# Shaping a nanobody against a Clostridium DUF1292 protein

The starting design is a 113-residue nanobody that sits against a DUF1292 domain-containing protein from Clostridium. Its CDR2 runs along a strand of the target, while framework residues and parts of all three CDRs meet a neighbouring helix. All the complexes described here are computer models, and the binding outcomes are predicted from them, not measured.

Target sequence: MNHSEFITVYNDAGKKVELELIDVVKLGSDEYVIAGPKDSNEAYAYKAVKRSASEVEYMSIGAGAEFNRVLEKFNSQDH

Starting nanobody: QVQLQESGGGLVQPGGSLRLSCAASGTGFSLSNMGWYRQAPGKERELVASILSNGLRIYAESVEGRFTISRDNVKNTLYLQMNSLKPEDTAMYYCRDLTHGSWGQGTQVTVSS

Residues are numbered sequentially along each chain, not by an antibody scheme. The binder's Arg57 and Tyr59 form backbone hydrogen bonds with the target's Asn41–Ala43 stretch, and binder Leu47, Leu52, Leu56 and Ile58 cover a hydrophobic surface that includes target Phe67, Leu71 and Phe74. Each mutant changes the binder and is compared with the template, the best design so far.

## 1. Arg57→Lys

In CDR2, Arg57 pairs its backbone with target Asn41 and Ala43 and forms a salt bridge with Glu42. Does Arg57→Lys compromise binding?

No, predicted binding is about the same, and the template stays. Lysine keeps the backbone bonds and still touches target Glu42 but loses the salt bridge, suggesting that this charge pair contributes little.

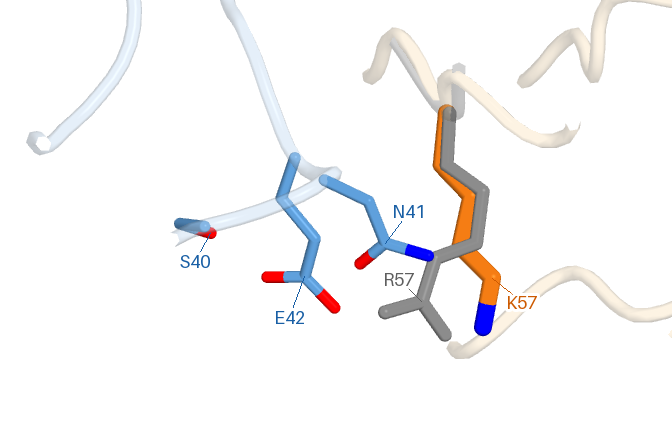
Arg57→Lys beside target Ser40, Asn41 and Glu42, with the old side chain gray, the new one orange and target residues blue. Dashes in these pictures mark polar contacts in a single prediction; the description keeps to bonds found in a majority of the models.

## 2. Ile58→Thr

Ile58, also in CDR2, nestles against target Ala43, Leu71 and Phe74, between strand and helix. Is Ile58→Thr bad news for binding?

Yes, predicted binding suffers badly. The mutant cannot be placed reliably on the target, so its contacts are unknown. A likely cause is the cost of burying a hydroxyl group among nonpolar side chains.

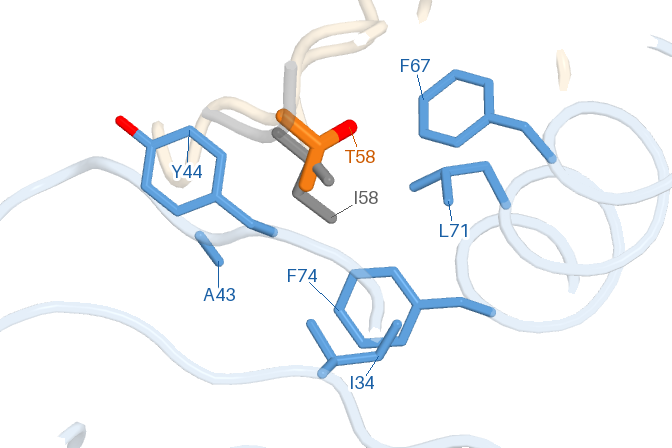
Ile58→Thr among target Ile34, Ala43, Tyr44, Phe67, Leu71 and Phe74.

## 3. Ile58→Val

Valine shortens the same isoleucine, which touches target Ala43, Leu71 and Phe74, by one carbon. Does the Ile58→Val mutant bind less or more avidly than the template?

More avidly, by prediction, and it becomes the template. Valine keeps those contacts and adds target Tyr44. It resembles threonine in shape but is nonpolar, so the site appears to suit a compact hydrophobic group.

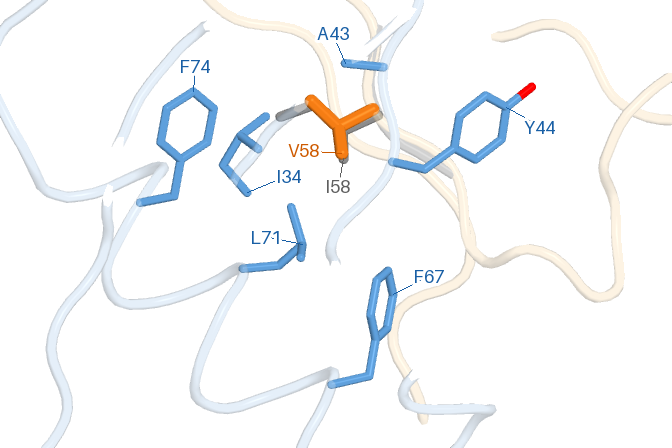
Ile58→Val with target Ala43, Tyr44, Leu71 and Phe74.

## 4. Arg57→Gln

Arg57 still has its backbone bonds to target Asn41 and Ala43 and its salt bridge to Glu42. With Arg57→Gln, is binding increased, decreased or unchanged?

Predicted binding is increased, and Gln57 joins Val58 in the template. The backbone pairing survives, while the contacts with target Glu42 go, as does a hydrogen bond from binder Gly55 to target Asn41. These losses do not explain the gain, but the salt bridge again looks dispensable.

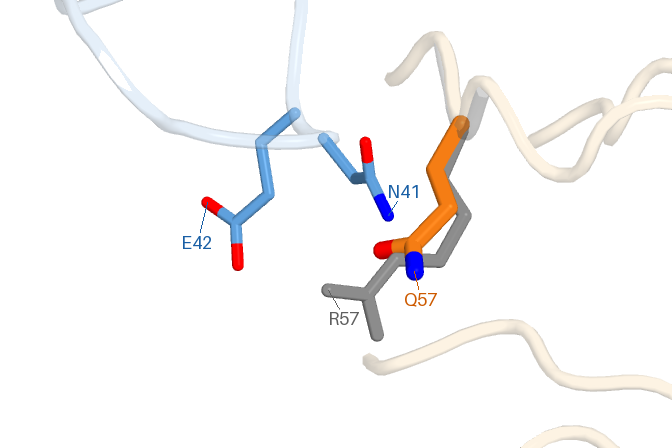
Arg57→Gln beside target Asn41 and Glu42.

## 5. Tyr59→Phe

Tyr59 in CDR2 lies against target Glu42 and Tyr44 and pairs its backbone with Ala43. Does Tyr59→Phe improve binding, or is it a liability?

It is a predicted liability. Phenylalanine makes the same contacts, although binder Leu56 loses touch with target Asn41. The hydroxyl seems useful, perhaps because it suits a polar edge, but no specific bond accounts for this.

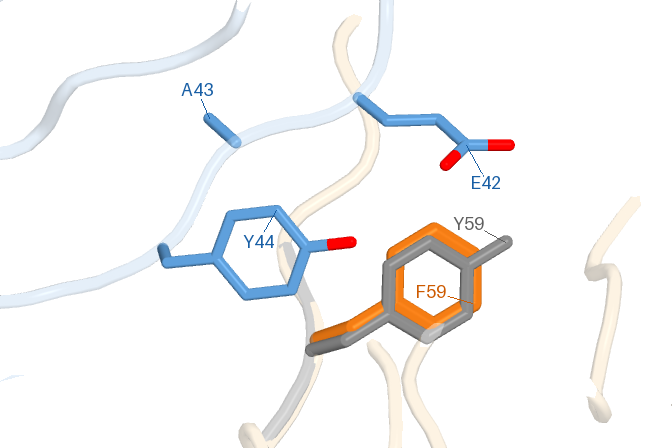
Tyr59→Phe alongside target Glu42, Ala43 and Tyr44.

## 6. Leu56→Arg

Leu56 in CDR2 rests on target Ile22, Asn41 and Phe74. Would Leu56→Arg make a stronger or a weaker candidate?

Neither; it seems equivalent in the model, so leucine stays. Arginine still touches target Ile22 and Asn41, leaves Phe74, and hydrogen-bonds to the backbone of Ser40 and Asn41. The new polar bonds may offset the lost hydrophobic contact.

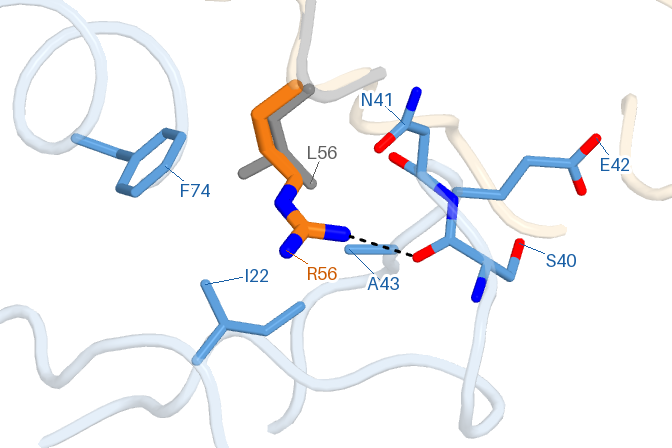
Leu56→Arg with target Ile22, Ser40, Asn41 and Phe74.

## 7. Leu98→Phe

Leu98 in CDR3 touches Asn75 on the target helix. Does Leu98→Phe compromise binding?

It doesn't; it is predicted to strengthen it, and Phe98 is carried forward with Gln57 and Val58. The ring reaches target Glu72 as well as Asn75. Its broad, flat face probably covers more of the helix than leucine can.

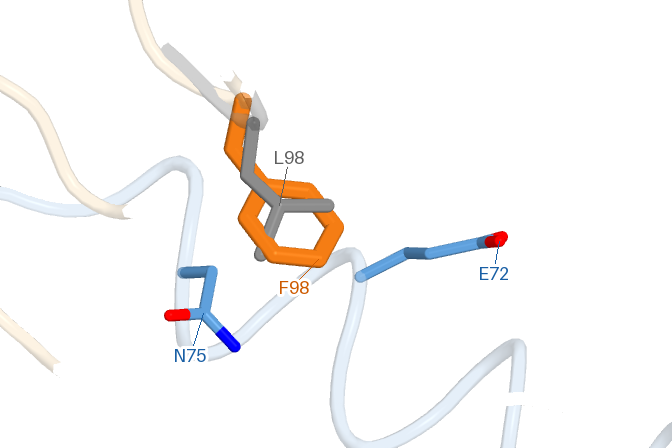
Leu98→Phe beside target Glu72 and Asn75.

## 8. Gln57→His

In the current template, Gln57 leans on target Asn41 and Glu42 besides making its backbone bonds. Is Gln57→His bad news for binding?

Yes, modelled binding suffers. Histidine keeps the backbone pairing but no longer touches target Glu42, and new contacts elsewhere, including a bond from binder Asn33 to the backbone of target Gln77, do not compensate. A rigid ring may fit this edge less well than a flexible amide.

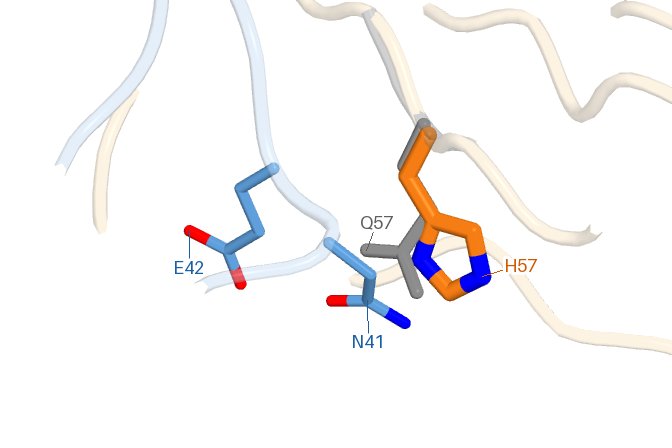
Gln57→His next to target Asn41 and Glu42.

## 9. Val58→Ile

Val58 contacts target Ala43, Tyr44, Leu71 and Phe74. With the original residue restored by Val58→Ile, does the mutant bind less or more avidly than the template?

Less avidly, the prediction says. Isoleucine touches the same target residues, so the contacts alone do not explain the drop. Valine is preferred both with and without Gln57 and Phe98 in the binder, which suggests that the extra carbon crowds the site.

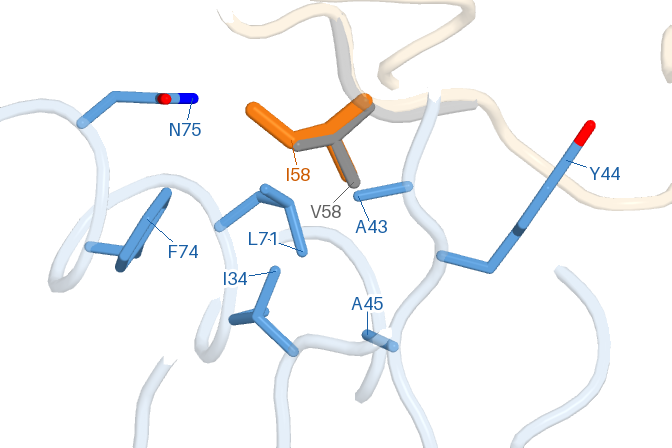
Val58→Ile among target Ala43, Tyr44, Leu71 and Phe74.

## 10. Arg96→Pro

Arg96 in CDR3 forms a salt bridge with Glu72 on the target helix. Does Arg96→Pro improve binding, or is it a liability?

It is computed to be a liability. Proline makes no lasting contact with the target, and binder Phe98 also comes away from target Glu72. The lost charge pair could matter, or proline's constrained backbone could reshape CDR3; this mutant alone cannot separate the two.

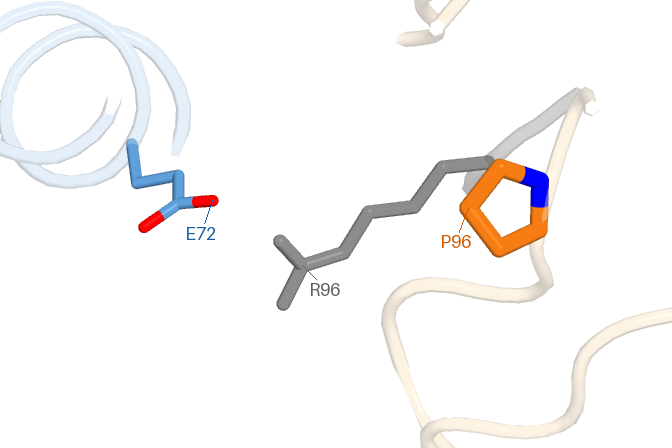
Arg96→Pro with target Glu72.

## 11. Gln57→Val

Gln57 touches target Asn41 and Glu42 from within the paired stretch of backbone. Does Gln57→Val leave binding increased, decreased or unchanged?

Decreased, by prediction. Valine keeps glutamine's contacts, but its neighbours shift: binder Val58 trades target Tyr44 and Phe74 for Phe67, and binder Tyr59 loses its backbone bond to target Ala43. Branching close to the backbone may disturb how this segment lies.

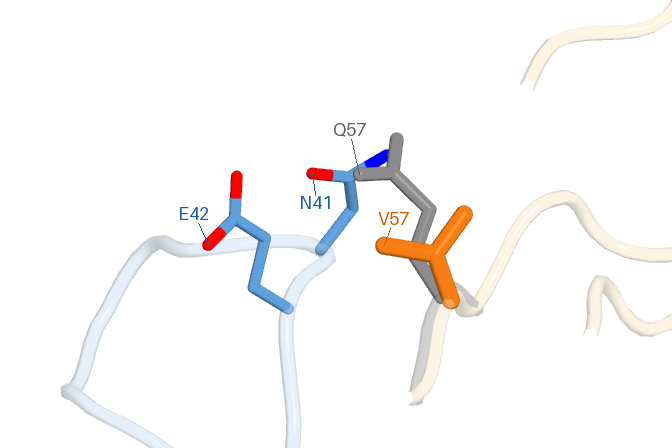
Gln57→Val beside target Asn41 and Glu42.

## 12. Val58→Gly

Glycine removes the side chain that sits among target Ala43, Tyr44, Leu71 and Phe74. Would Val58→Gly make a stronger or a weaker candidate?

A far weaker one, the model suggests, and no dependable bound arrangement emerges. Glycine probably leaves the hydrophobic site empty and loosens the backbone that pairs with the target strand.

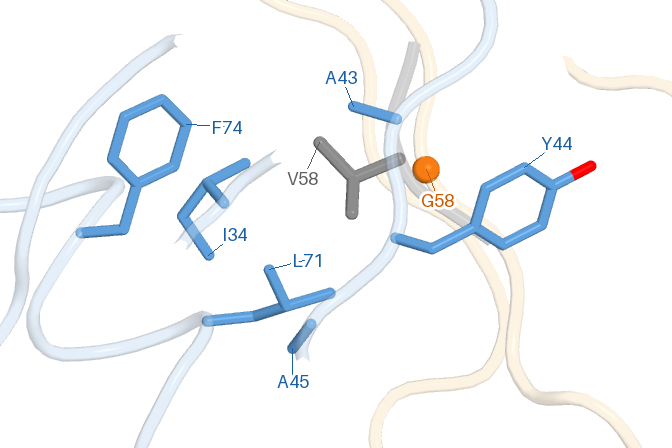
Val58→Gly with target Ala43, Tyr44, Leu71 and Phe74.

## 13. Leu56→Phe

Leu56 meets target Ile22, Asn41 and Phe74. Does the aromatic ring of Leu56→Phe compromise binding?

No, predicted binding is essentially unchanged, and the template stays. Phenylalanine keeps these contacts and adds target Ala43 without clear benefit. Since arginine is also tolerated, this position seems to have room for quite different large side chains.

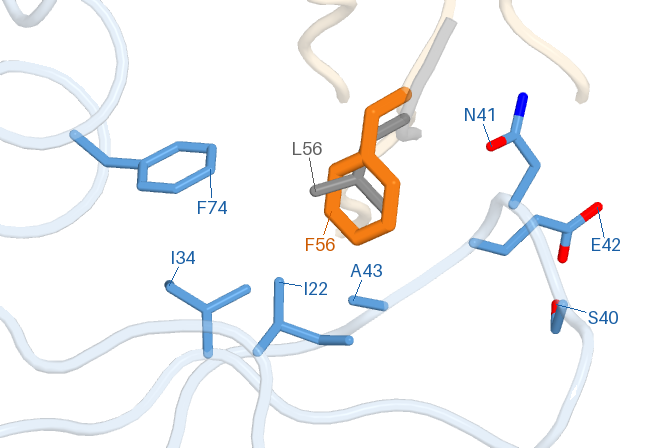
Leu56→Phe near target Ile22, Asn41, Ala43 and Phe74.

## 14. Leu52→Phe

In the template, Leu52 of CDR2 lies against target Phe74, Asn75 and His79, around the end of the helix. Is Leu52→Phe bad news for binding?

Yes, predicted binding falls sharply. The ring touches the same target residues, while binder Leu56 loses contact with target Asn41. That small difference hardly explains so large a drop, though added bulk may push CDR2 out of position.

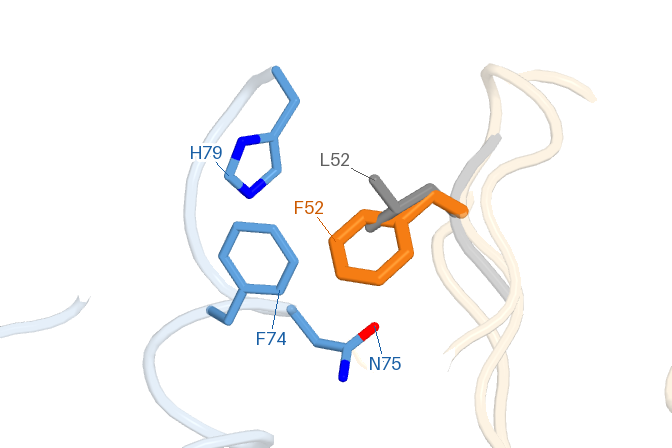
Leu52→Phe beside target Phe74, Asn75 and His79.

## 15. Leu52→Trp

Tryptophan puts a double ring where Leu52 meets target Phe74, Asn75 and His79. Does the Leu52→Trp mutant bind less or more avidly than the template?

Far less avidly, in the model. Tryptophan touches target Phe74 and His79 and hydrogen-bonds to Asn75, but binder Leu56 again parts from target Asn41. Both aromatic changes point to limited space, which an extra hydrogen bond apparently cannot make up for.

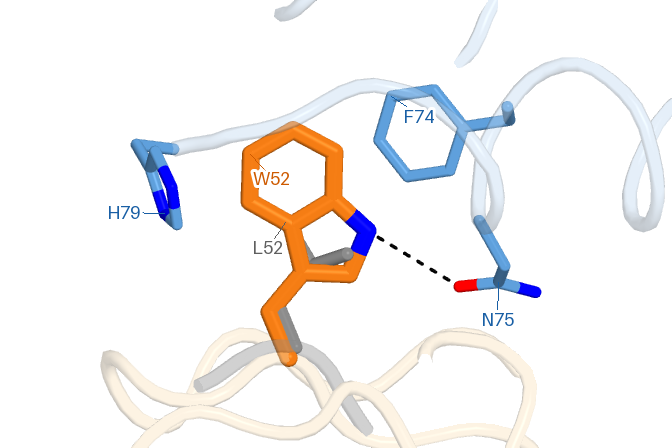
Leu52→Trp with target Phe74, Asn75 and His79.

## 16. Gln57→Trp

Gln57 pairs with the backbone of target Asn41 and Ala43 and rests against Asn41 and Glu42. After Gln57→Trp, is binding increased, decreased or unchanged?

Predicted binding is greatly decreased. Tryptophan retains the local contacts, but binder Val58 and Tyr59 both lose target Tyr44. As with valine at this position, the harm seems to pass through the neighbouring residues.

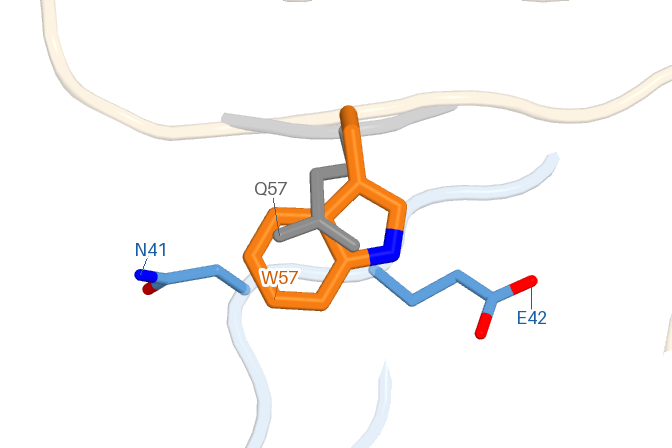
Gln57→Trp next to target Asn41 and Glu42.

## 17. Arg96→His

Histidine is shorter than Arg96, which forms the salt bridge to target Glu72, and is mostly uncharged. Does Arg96→His improve binding, or is it a liability?

Neither; it is predicted to be neutral, and arginine stays. Histidine has no persistent target contact, yet binder Phe98 remains against target Glu72. The salt bridge therefore looks optional, and proline's penalty more likely comes from its effect on the loop.

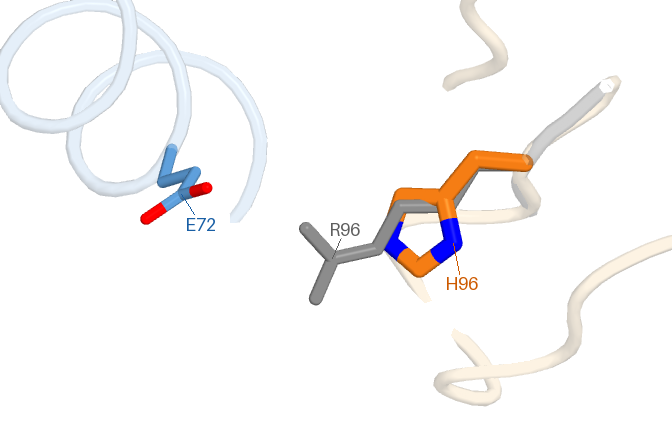
Arg96→His with target Glu72.

## What this target wants from a binder

The best design is Arg57→Gln + Ile58→Val + Leu98→Phe. It is predicted to bind far better than the starting nanobody, and its interface is modelled with confidence.

Final nanobody: QVQLQESGGGLVQPGGSLRLSCAASGTGFSLSNMGWYRQAPGKERELVASILSNGLQVYAESVEGRFTISRDNVKNTLYLQMNSLKPEDTAMYYCRDFTHGSWGQGTQVTVSS

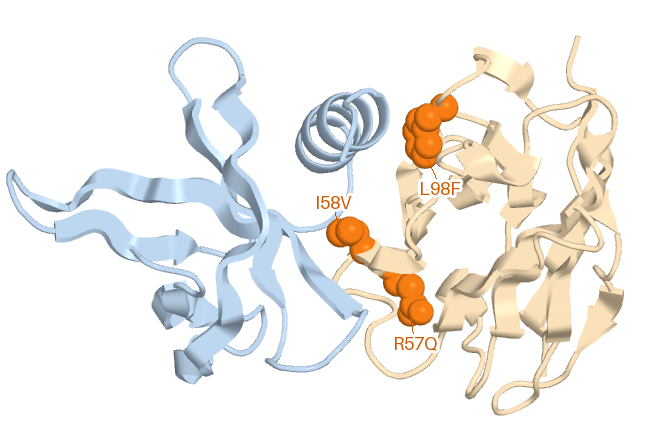
The whole final complex, with the target pale blue, the binder pale orange and the side chains of Arg57→Gln + Ile58→Val + Leu98→Phe as orange spheres.

The predictions favor a binder whose positions 57 to 59 pair with the backbone of target Asn41 and Ala43. At binder position 58 they prefer a small, branched hydrophobic side chain, valine, against target Leu71 and Phe74. On either side of it, they favor flexible, neutral glutamine at 57 and tyrosine over phenylalanine at 59.

Along the target helix, the preferred binder residues are leucine at 52 and phenylalanine at 98, so the value of an aromatic ring depends on where it goes. Binder position 56 accepts leucine, arginine or phenylalanine, and 96 accepts arginine or histidine. Salt bridges to target Glu42 and Glu72 appear unnecessary.

The predictions weigh most heavily against threonine or glycine at binder position 58, large aromatic rings at 52 and tryptophan at 57. They also disfavor histidine or valine at 57 and proline at 96.